The target is a DUF6624 domain-containing protein from Ferrovibrio, and the sequence used here may represent one domain of it. The binding site is largely helical, with contributions from loops, and mixes charged side chains with hydrophobic ones.

Target sequence: MDQSLRQKLIGMVEDARRLRAVLAADGSLFQGYNEQLRNLHNTHAKTLADIVDAKGWPGRMLVGEDGAAAAWMIVQQAIGLPRFMRACLEVIEAAAAKGDVPRWQVALLTDRICWLEGRPQVYGTQFDWDANGELSPVPIADEATVDARRALADLIPLVDGIRQRRTEAKQNGESAPPANEAATRRRDFDDWAKAIGWRS

The binder is a nanobody (VHH) of 119 residues, with this starting sequence: EVQLLESGGGLVQPGGSLRLSCAASGRNLDRYIMAWFRQAPGKERELVSEIIGGVLLLYADSVKGRFTISRDNSKNTLYLQMNSLKPEDTAVYYCNALRDYLNPRSQYWGQGTLVTVSS

Backbone model:
């Protein structure tokens, strides 16, 4: 175990916690994705990139379970760095094959990349509002066999996942954007994804 | 539907201990970021502690070494063990579950439990 690297990763997430505490105190933490927090997430992603280049993926064997949880937090928030997030998926897949990373993390990251790229997802873990105003999985490749893939990734059956996500959304007061804004929101997301380098 | 219900608050002398519980009902919150917040009279709500992935435990500097966050997934319950309590720990303590920092609207709050530390 590399104790120094473990503490560095945990320290980065502690710095994010301190910023979130400041943003909670001024009320802005819960008003959308804060620019200061976004900048810190990008800085952490760049530091993680250096770590991965030098040491490989910092899984539980290298940095312990809490260090690995810190690395996972950093990479799943790295949506501003497409090339880095894509590269991380390959090393995380290799780590999961050795039992060093939970398989569900591979599934979530795979699908997040697919969704950001506008491609059908593999496991059905990413959701968006459909034309009927329902929260639904975005298109899934080879959907007839998705539950076999989900089981191998330690995910519950798709139908149960959909039910859970919809129940959660209703309880949190989440609702589809008004129909007259839905196309604009999808276009804005697509424009952002092109600008950042997720889509062409 | 998900509800978070805090318990374990009360009146305690300085140096004493309390254990707060937050029972979650309605769904399994395994992948949520679970947290305790507190709000003292006349002050803003502050983040006290978080547990990420069930294994990464984070604390505000003011409570580090005295408070311990934990989670029992079999009971779907979050705990905060508070030791060496001080008058400045007096506050209403809130349980929070957040799905994703990138979407802060996907979160749940409890109603709070009052902790009073006085001699």
């Amino acid at each position: 175990m590399d104790q120094s690297l473990r503490q560095k990763l945990i320290g980065m997430v502690e710095d994010a916690r301190r910023l979130r505490a400041v943003l909670a105190a001024d009320g802005s933490l819960f008003q959308g994705y804060n620019e200061q927090l976004r900048n810190l997430h990008n800085t952490h992603a760049k530091t993680l990139a250096d770590i991965v280049d030098a040491k490989g993926w910092p899984g539980r064997m290298l940095v312990g379970e809490d260090g690995a949880a810190a690395a996972w937090m950093i990479v799943q928030q790295a949506i501003g760095l497409p090339r880095f997030m894509r590269a991380c998926l390959e090393v995380i897949e290799a780590a999961a094959a050795k039992g060093d990373v939970p398989r569900w993390q591979v599934a979530l990251l795979t699908d997040r990349i697919c969704w950001l790229e506008g491609r059908p997802q593999v496991y059905g873990t990413q959701f968006d509002w459909d034309a009927n105003g329902e929260l639904s999985p975005v298109p899934i490749a080879d959907e007839a066999t998705v539950d076999a893939r989900r089981a191998l990734a330690d995910l519950i059956p798709l139908v149960d996942g959909i039910r859970q996500r919809r129940t959660e959304a209703k309880q949190n007061g989440e609702s589809a954007p008004p129909a007259n804004e839905a196309a604009t929101r999808r276009r804005d997301f697509d424009d952002w994804a092109k600008a950042i380098g997720w889509r062409s | 539907e998900v509800q978070l219900l805090e318990s374990g608050g009360g009146l305690v002398q300085p140096g004493g201990s309390l254990r707060l519980s937050c029972a979650a009902s309605g769904r399994n919150l395994d992948r949520y970021i679970m947290a305790w917040f507190r709000q003292a009279p006349g002050k803003e709500r502050e983040l006290v502690s978080e547990i990420i992935g069930g294994v990464l435990l984070l604390y505000a500097d003011s409570v580090k070494g005295r408070f311990t966050i934990s989670r029992d997934n079999s009971k779907n319950t979050l705990y905060l063990q508070m030791n060496s309590l001080k008058p400045e720990d007096t506050a209403v303590y809130y349980c929070n579950a957040l799905r994703d920092y990138l979407n802060p609207r996907s979160q749940y709050w409890g109603q709070g439990t009052l902790v009073t530390v006085s001699s």

All structures and effects on binding described here are computational predictions, not measurements. Residues are numbered sequentially along each chain, without an antibody numbering scheme. Each trial makes one change to the best design so far and is compared with it, and a change is carried forward only where stated.

The first trial changes Tyr101 to Phe in CDR3, where the tyrosine hydrogen-bonds to target Arg20 and packs against Arg20, Met73 and Gln77. The change is expected to make little difference. Phe101 loses Arg20 but lies against target Met73, Gln76 and Gln77, which suggests that the hydroxyl is dispensable while the ring still finds a surface to cover.

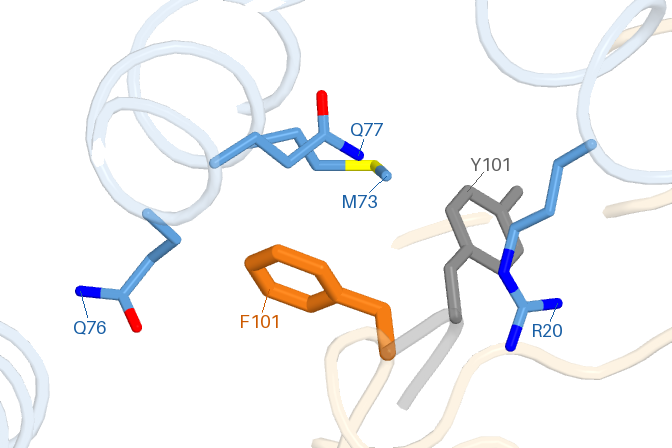
Binder Tyr101 to Phe, with the old side chain in gray, the new one in orange, and target Arg20, Met73, Gln76 and Gln77 in blue. Throughout, dashed lines are the polar contacts of just the one model drawn; the discussion ignores those that don't recur across predictions.

Leu58 in CDR2 rests against target Glu14 and Arg17. Changing Leu58 to Glu is expected to hurt greatly, and the variant cannot be placed reliably on the target. A carboxylate could in principle pair with Arg17, but lost hydrophobic packing and repulsion from Glu14 may outweigh that attraction.

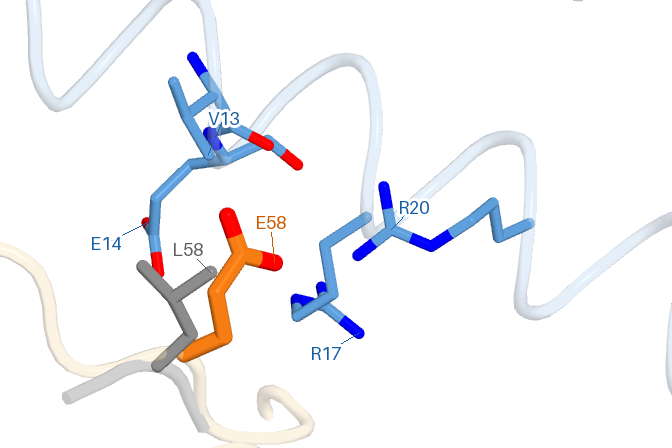
Binder Leu58 to Glu, laid onto the earlier design's pose, beside target Val13, Glu14, Arg17 and Arg20.

Next, changing Asp100 to Trp in CDR3 replaces a residue that forms a salt bridge with target Arg112. Predicted binding stays about the same. The binder shifts, and Trp100 settles against target Met73 and Gln76, so new packing plausibly compensates for the missing charge pair.

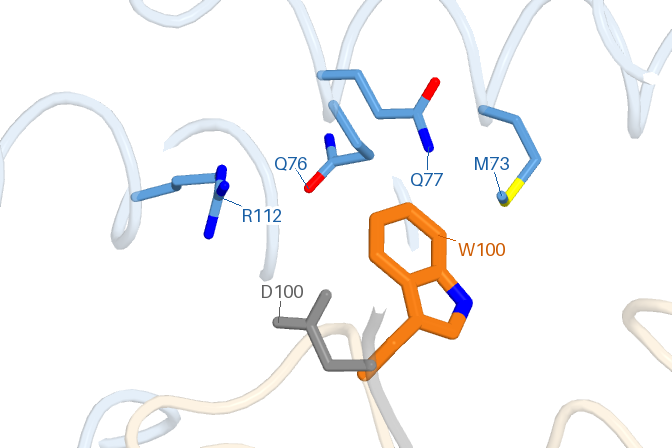
Binder Asp100 to Trp, with target Met73, Gln76, Gln77 and Arg112.

Also in CDR3, Gln107 touches target Phe30. Changing Gln107 to Trp is expected to help, and this variant becomes the best design so far. Trp107 covers both Leu29 and Phe30 of the target. Its broad indole ring probably suits this hydrophobic patch better than a polar amide does, even though binder Val2 and Arg27 lose polar contacts elsewhere.

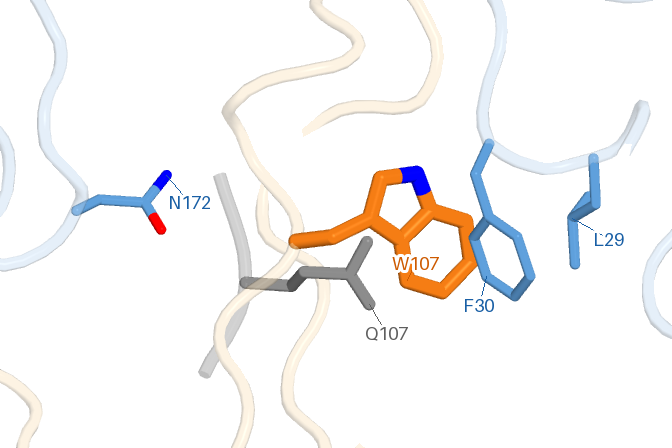
Binder Gln107 to Trp, with target Leu29, Phe30 and Asn172.

With Trp107 in place, the next trial changes Arg31 to Lys in CDR1. The arginine has no persistent target contact in this design. The substitution is expected to hurt. Lysine keeps the positive charge and likewise finds no lasting partner, so the contacts do not explain the result.

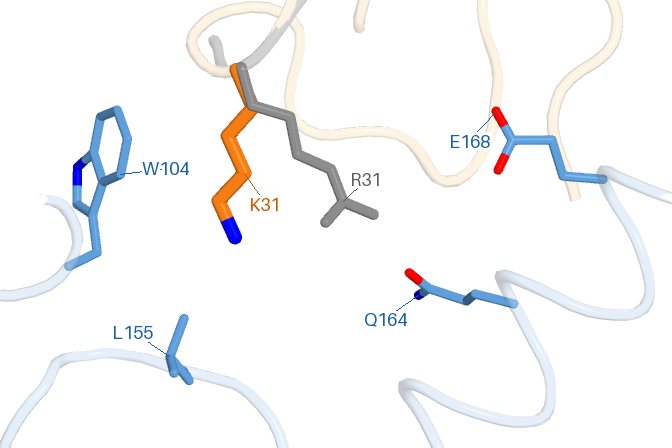
Binder Arg31 to Lys, with target Trp104, Leu155, Gln164 and Glu168.

Glu50 in CDR2 lies against target Arg17 and forms a salt bridge with Arg20. Changing Glu50 to Trp is expected to hurt severely. No dependable arrangement of the complex emerges, but a likely cause is that a bulky, neutral ring removes the charge pairing and crowds the two arginines.

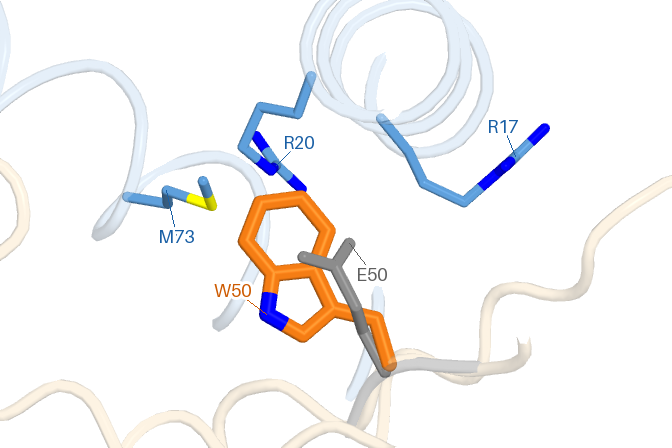
Binder Glu50 to Trp, superimposed on the earlier design's pose, with target Arg17, Arg20 and Met73.

The next change, Trp107 to Asp, acts on the CDR3 residue covering target Leu29 and Phe30. It is expected to hurt, so tryptophan stays. Asp107 makes no stable contact, the binder shifts, and its Glu50 trades the salt bridge to target Arg20 for one to Arg17. Taken together, glutamine, tryptophan and aspartate suggest that this position benefits from a large nonpolar surface.

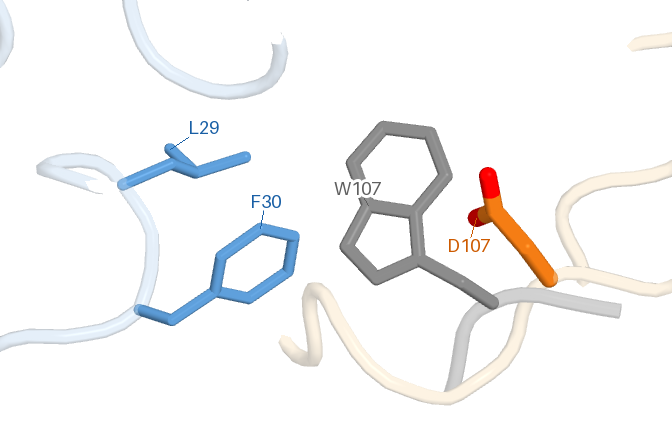
Binder Trp107 to Asp, with target Leu29 and Phe30.

In CDR2, Ile52 packs against target Met73. Changing Ile52 to Thr is expected to hurt by a wide margin, and the binder's placement becomes uncertain. Threonine is also branched but is smaller and polar, which probably makes it a poor partner for the hydrophobic methionine.

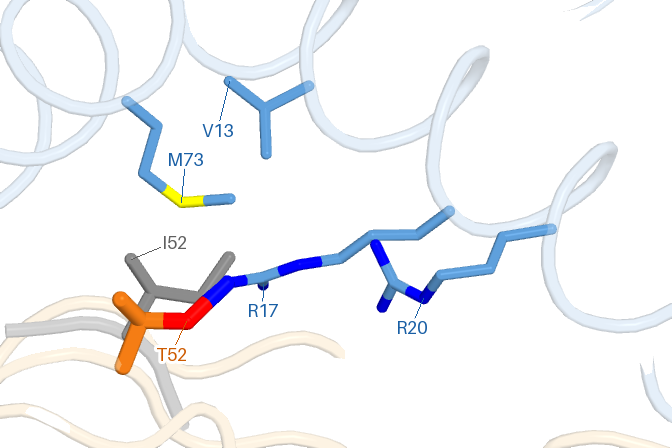
Binder Ile52 to Thr, with target Val13, Arg17, Arg20 and Met73.

The adjacent CDR2 residue, Gly53, has no consistent contact with the target. Changing Gly53 to Phe is expected to help, and it is carried forward alongside Trp107. The new ring meets target Trp72, Met73 and Trp104, apparently occupying a hydrophobic surface that glycine leaves uncovered. Polar contacts gained elsewhere may contribute, including a restored salt bridge from binder Arg27 to target Glu168.

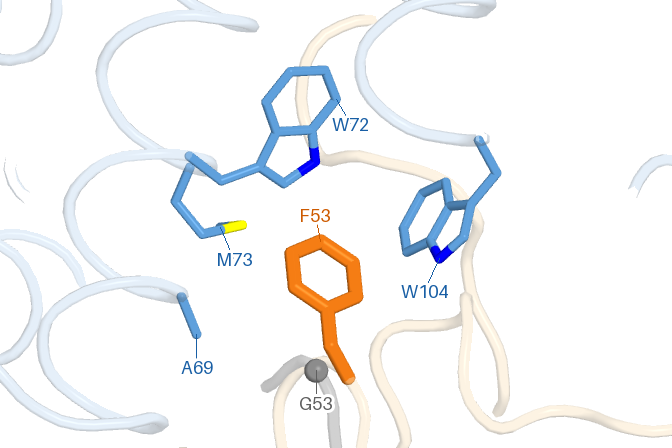
Binder Gly53 to Phe, with target Ala69, Trp72, Met73 and Trp104.

Binder Ile33, in CDR1, also leans on target Met73. The change of Ile33 to Tyr is expected to hurt greatly. The tyrosine still touches Met73, but binder Phe53 no longer does. One interpretation is that the larger side chain disturbs its neighbors' packing around the methionine.

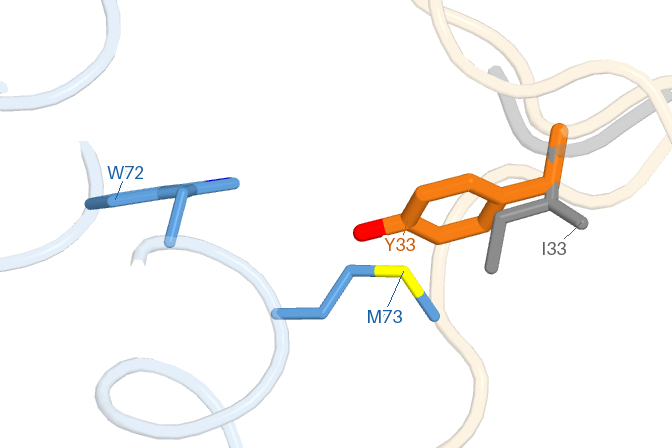
Binder Ile33 to Tyr, with target Trp72 and Met73.

The following trial changes Phe53 to Val, replacing the CDR2 ring that contacts target Trp72, Met73 and Trp104. This is expected to hurt. Val53 touches target Ala69 and Trp104 but loses Trp72 and Met73. Hydrophobic character alone seems insufficient to match phenylalanine, whose ring reaches farther across this surface.

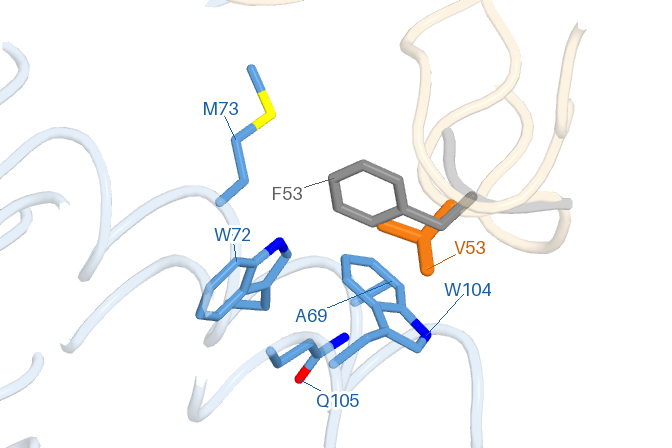
Binder Phe53 to Val, with target Ala69, Trp72, Met73, Trp104 and Gln105.

Changing Ile33 to Val shortens the CDR1 side chain that meets target Met73. No appreciable effect is expected, and isoleucine is retained. Val33 preserves the Met73 contact. Set beside the tyrosine result, this suggests that the position accepts compact aliphatic residues more readily than a large aromatic one.

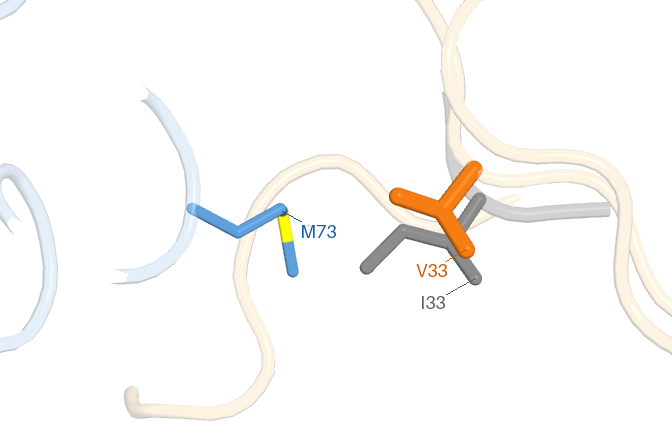
Binder Ile33 to Val, with target Met73.

Leu56 in CDR2 sits among the target's helical residues Ile10, Val13, Asp66, Ala69 and Ala70. Changing Leu56 to Val is expected to hurt severely, leaving no trustworthy model of the bound state. Valine is shorter and branches closer to the backbone, so it may fail to fill the space that leucine reaches.

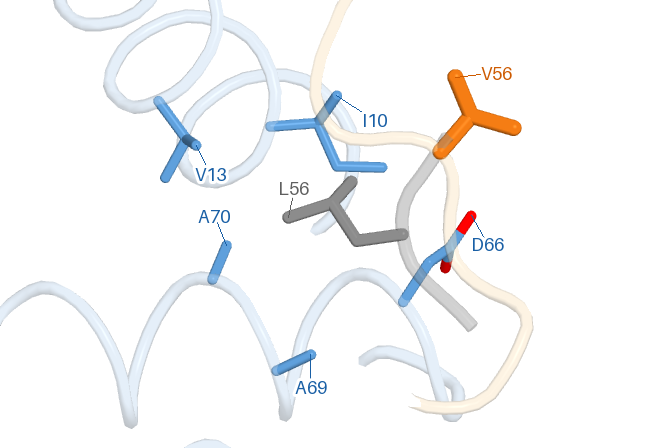
Binder Leu56 to Val, overlaid on the earlier design's pose, with target Ile10, Val13, Asp66, Ala69 and Ala70.

Another trial changes Leu58 to Tyr, at the CDR2 position that lies along target Glu14 and Arg17. The change is expected to hurt a great deal, and the variant's position on the target is unresolved. Since both glutamate and tyrosine fare poorly, the site may require leucine's combination of moderate size and nonpolar character.

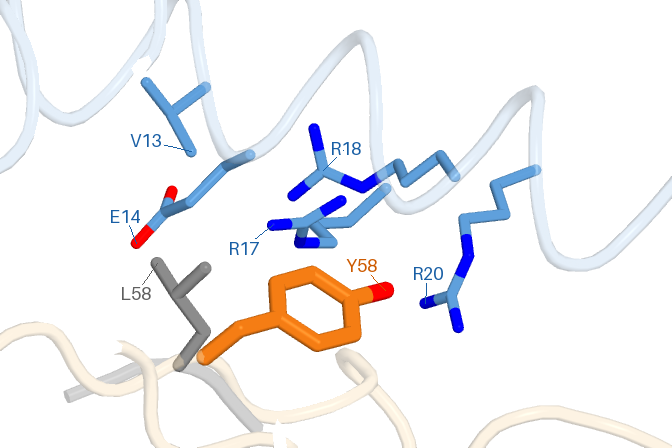
Binder Leu58 to Tyr, with target Val13, Glu14, Arg17, Arg18 and Arg20.

In CDR3, changing Asp100 to Asn puts an amide in place of the carboxylate paired with target Arg112. This is expected to hurt greatly, and no reliable bound geometry is found. Charge cannot be the whole explanation, because tryptophan is tolerated here in the starting design. Asparagine may give up the salt bridge without offering enough packing in return.

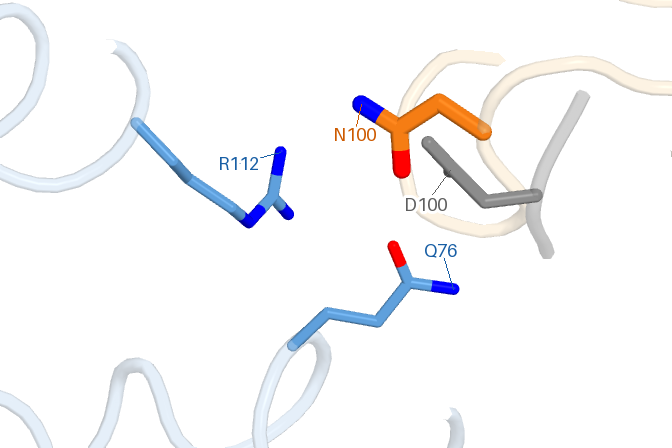
Binder Asp100 to Asn, with target Gln76 and Arg112.

Ser106 in CDR3 only grazes target Asn172 and Glu174. Changing Ser106 to Asp is expected to hurt. The aspartate gains a salt bridge with target Arg165 but also sits near the negative Glu174. That repulsion, along with the cost of stripping water from a charged group, may exceed the benefit of the new pair.

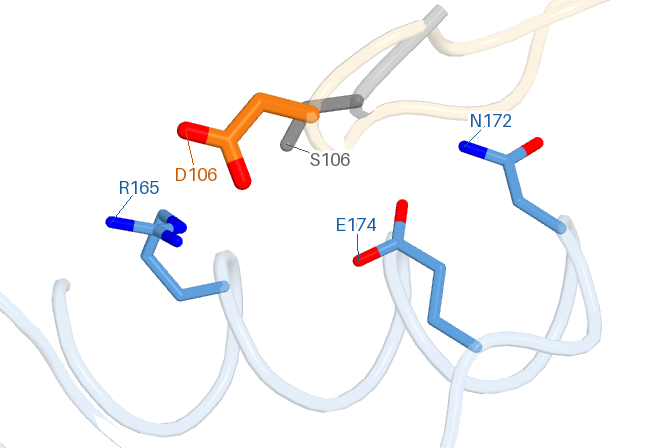
Binder Ser106 to Asp, with target Arg165, Asn172 and Glu174.

The next trial changes Leu102 to Met in CDR3, where leucine contacts the target's Tyr33, Gln77 and Ile79. The replacement is expected to hurt. Met102 keeps Gln77 and Ile79 and reaches target Arg112, but loses the target's Tyr33. Branched leucine probably fits this surface better than the more flexible methionine.

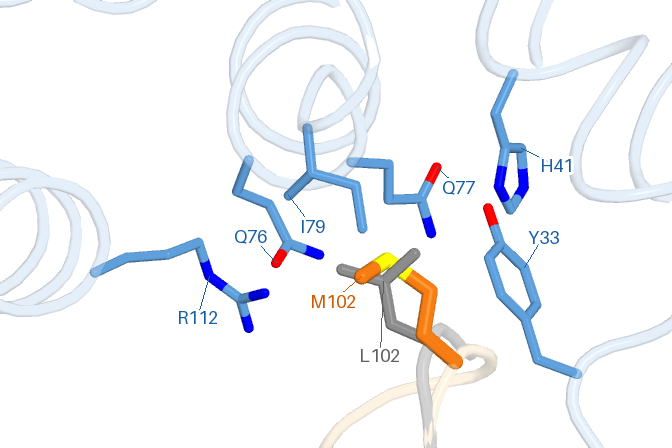
Binder Leu102 to Met, with target Tyr33, His41, Gln76, Gln77, Ile79 and Arg112.

Leu98, near the start of CDR3, makes no sustained contact with the target. Changing Leu98 to Gln is expected to help greatly, and the change is kept. Gln98 has no regular target partner either, so direct contacts do not explain the gain. Elsewhere, binder Glu44 picks up target Gly27 and binder Tyr108 picks up target Asn172, while some other contacts lapse. An indirect effect on the shape of CDR3 is possible but unproven.

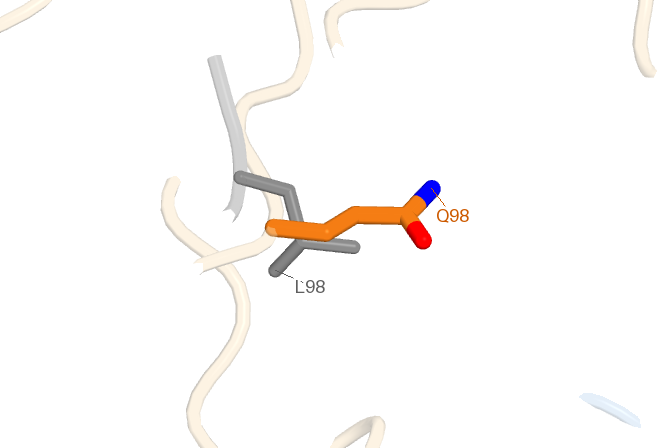
Binder Leu98 to Gln, with no target residue near enough to be drawn.

The best design overall combines Gly53 to Phe, Leu98 to Gln and Gln107 to Trp. Together these changes are expected to help greatly relative to the starting design, and the interface is predicted with confidence.

Final sequence: EVQLLESGGGLVQPGGSLRLSCAASGRNLDRYIMAWFRQAPGKERELVSEIIFGVLLLYADSVKGRFTISRDNSKNTLYLQMNSLKPEDTAVYYCNAQRDYLNPRSWYWGQGTLVTVSS

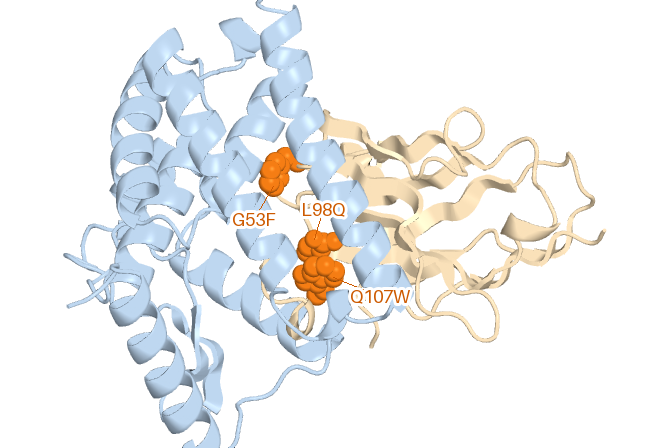
The whole final complex, with the target in pale blue, the binder in pale orange, and side chains that differ from the start as orange spheres.

For this target, the predictions favor closely fitted hydrophobic side chains. Around target Met73, they favor isoleucine at binder position 52, isoleucine or valine at 33, and a phenylalanine ring at 53 that also reaches target Trp72. Leucine is preferred at binder positions 56, 58 and 102 over the alternatives tried. The target's Leu29 and Phe30 patch suits a large aromatic residue at binder position 107, supported by framework residues Phe37 and Trp109. At binder position 101, tyrosine and phenylalanine serve about equally.

Among polar residues, the predictions favor binder Glu50 opposite target Arg20, arginine over lysine at 31, and glutamine over leucine at 98, although the last two preferences lack a clear structural explanation. Binder position 100 accepts aspartate or, in the starting design, tryptophan, but the aspartate's salt bridge to target Arg112 is not among the final model's contacts, so its role remains uncertain. The modelled results argue against shortening the binder's side chains at 52, 53 or 56, placing bulky aromatics at 33, 50 or 58, introducing negative charge at 58, 106 or 107, and using asparagine at 100.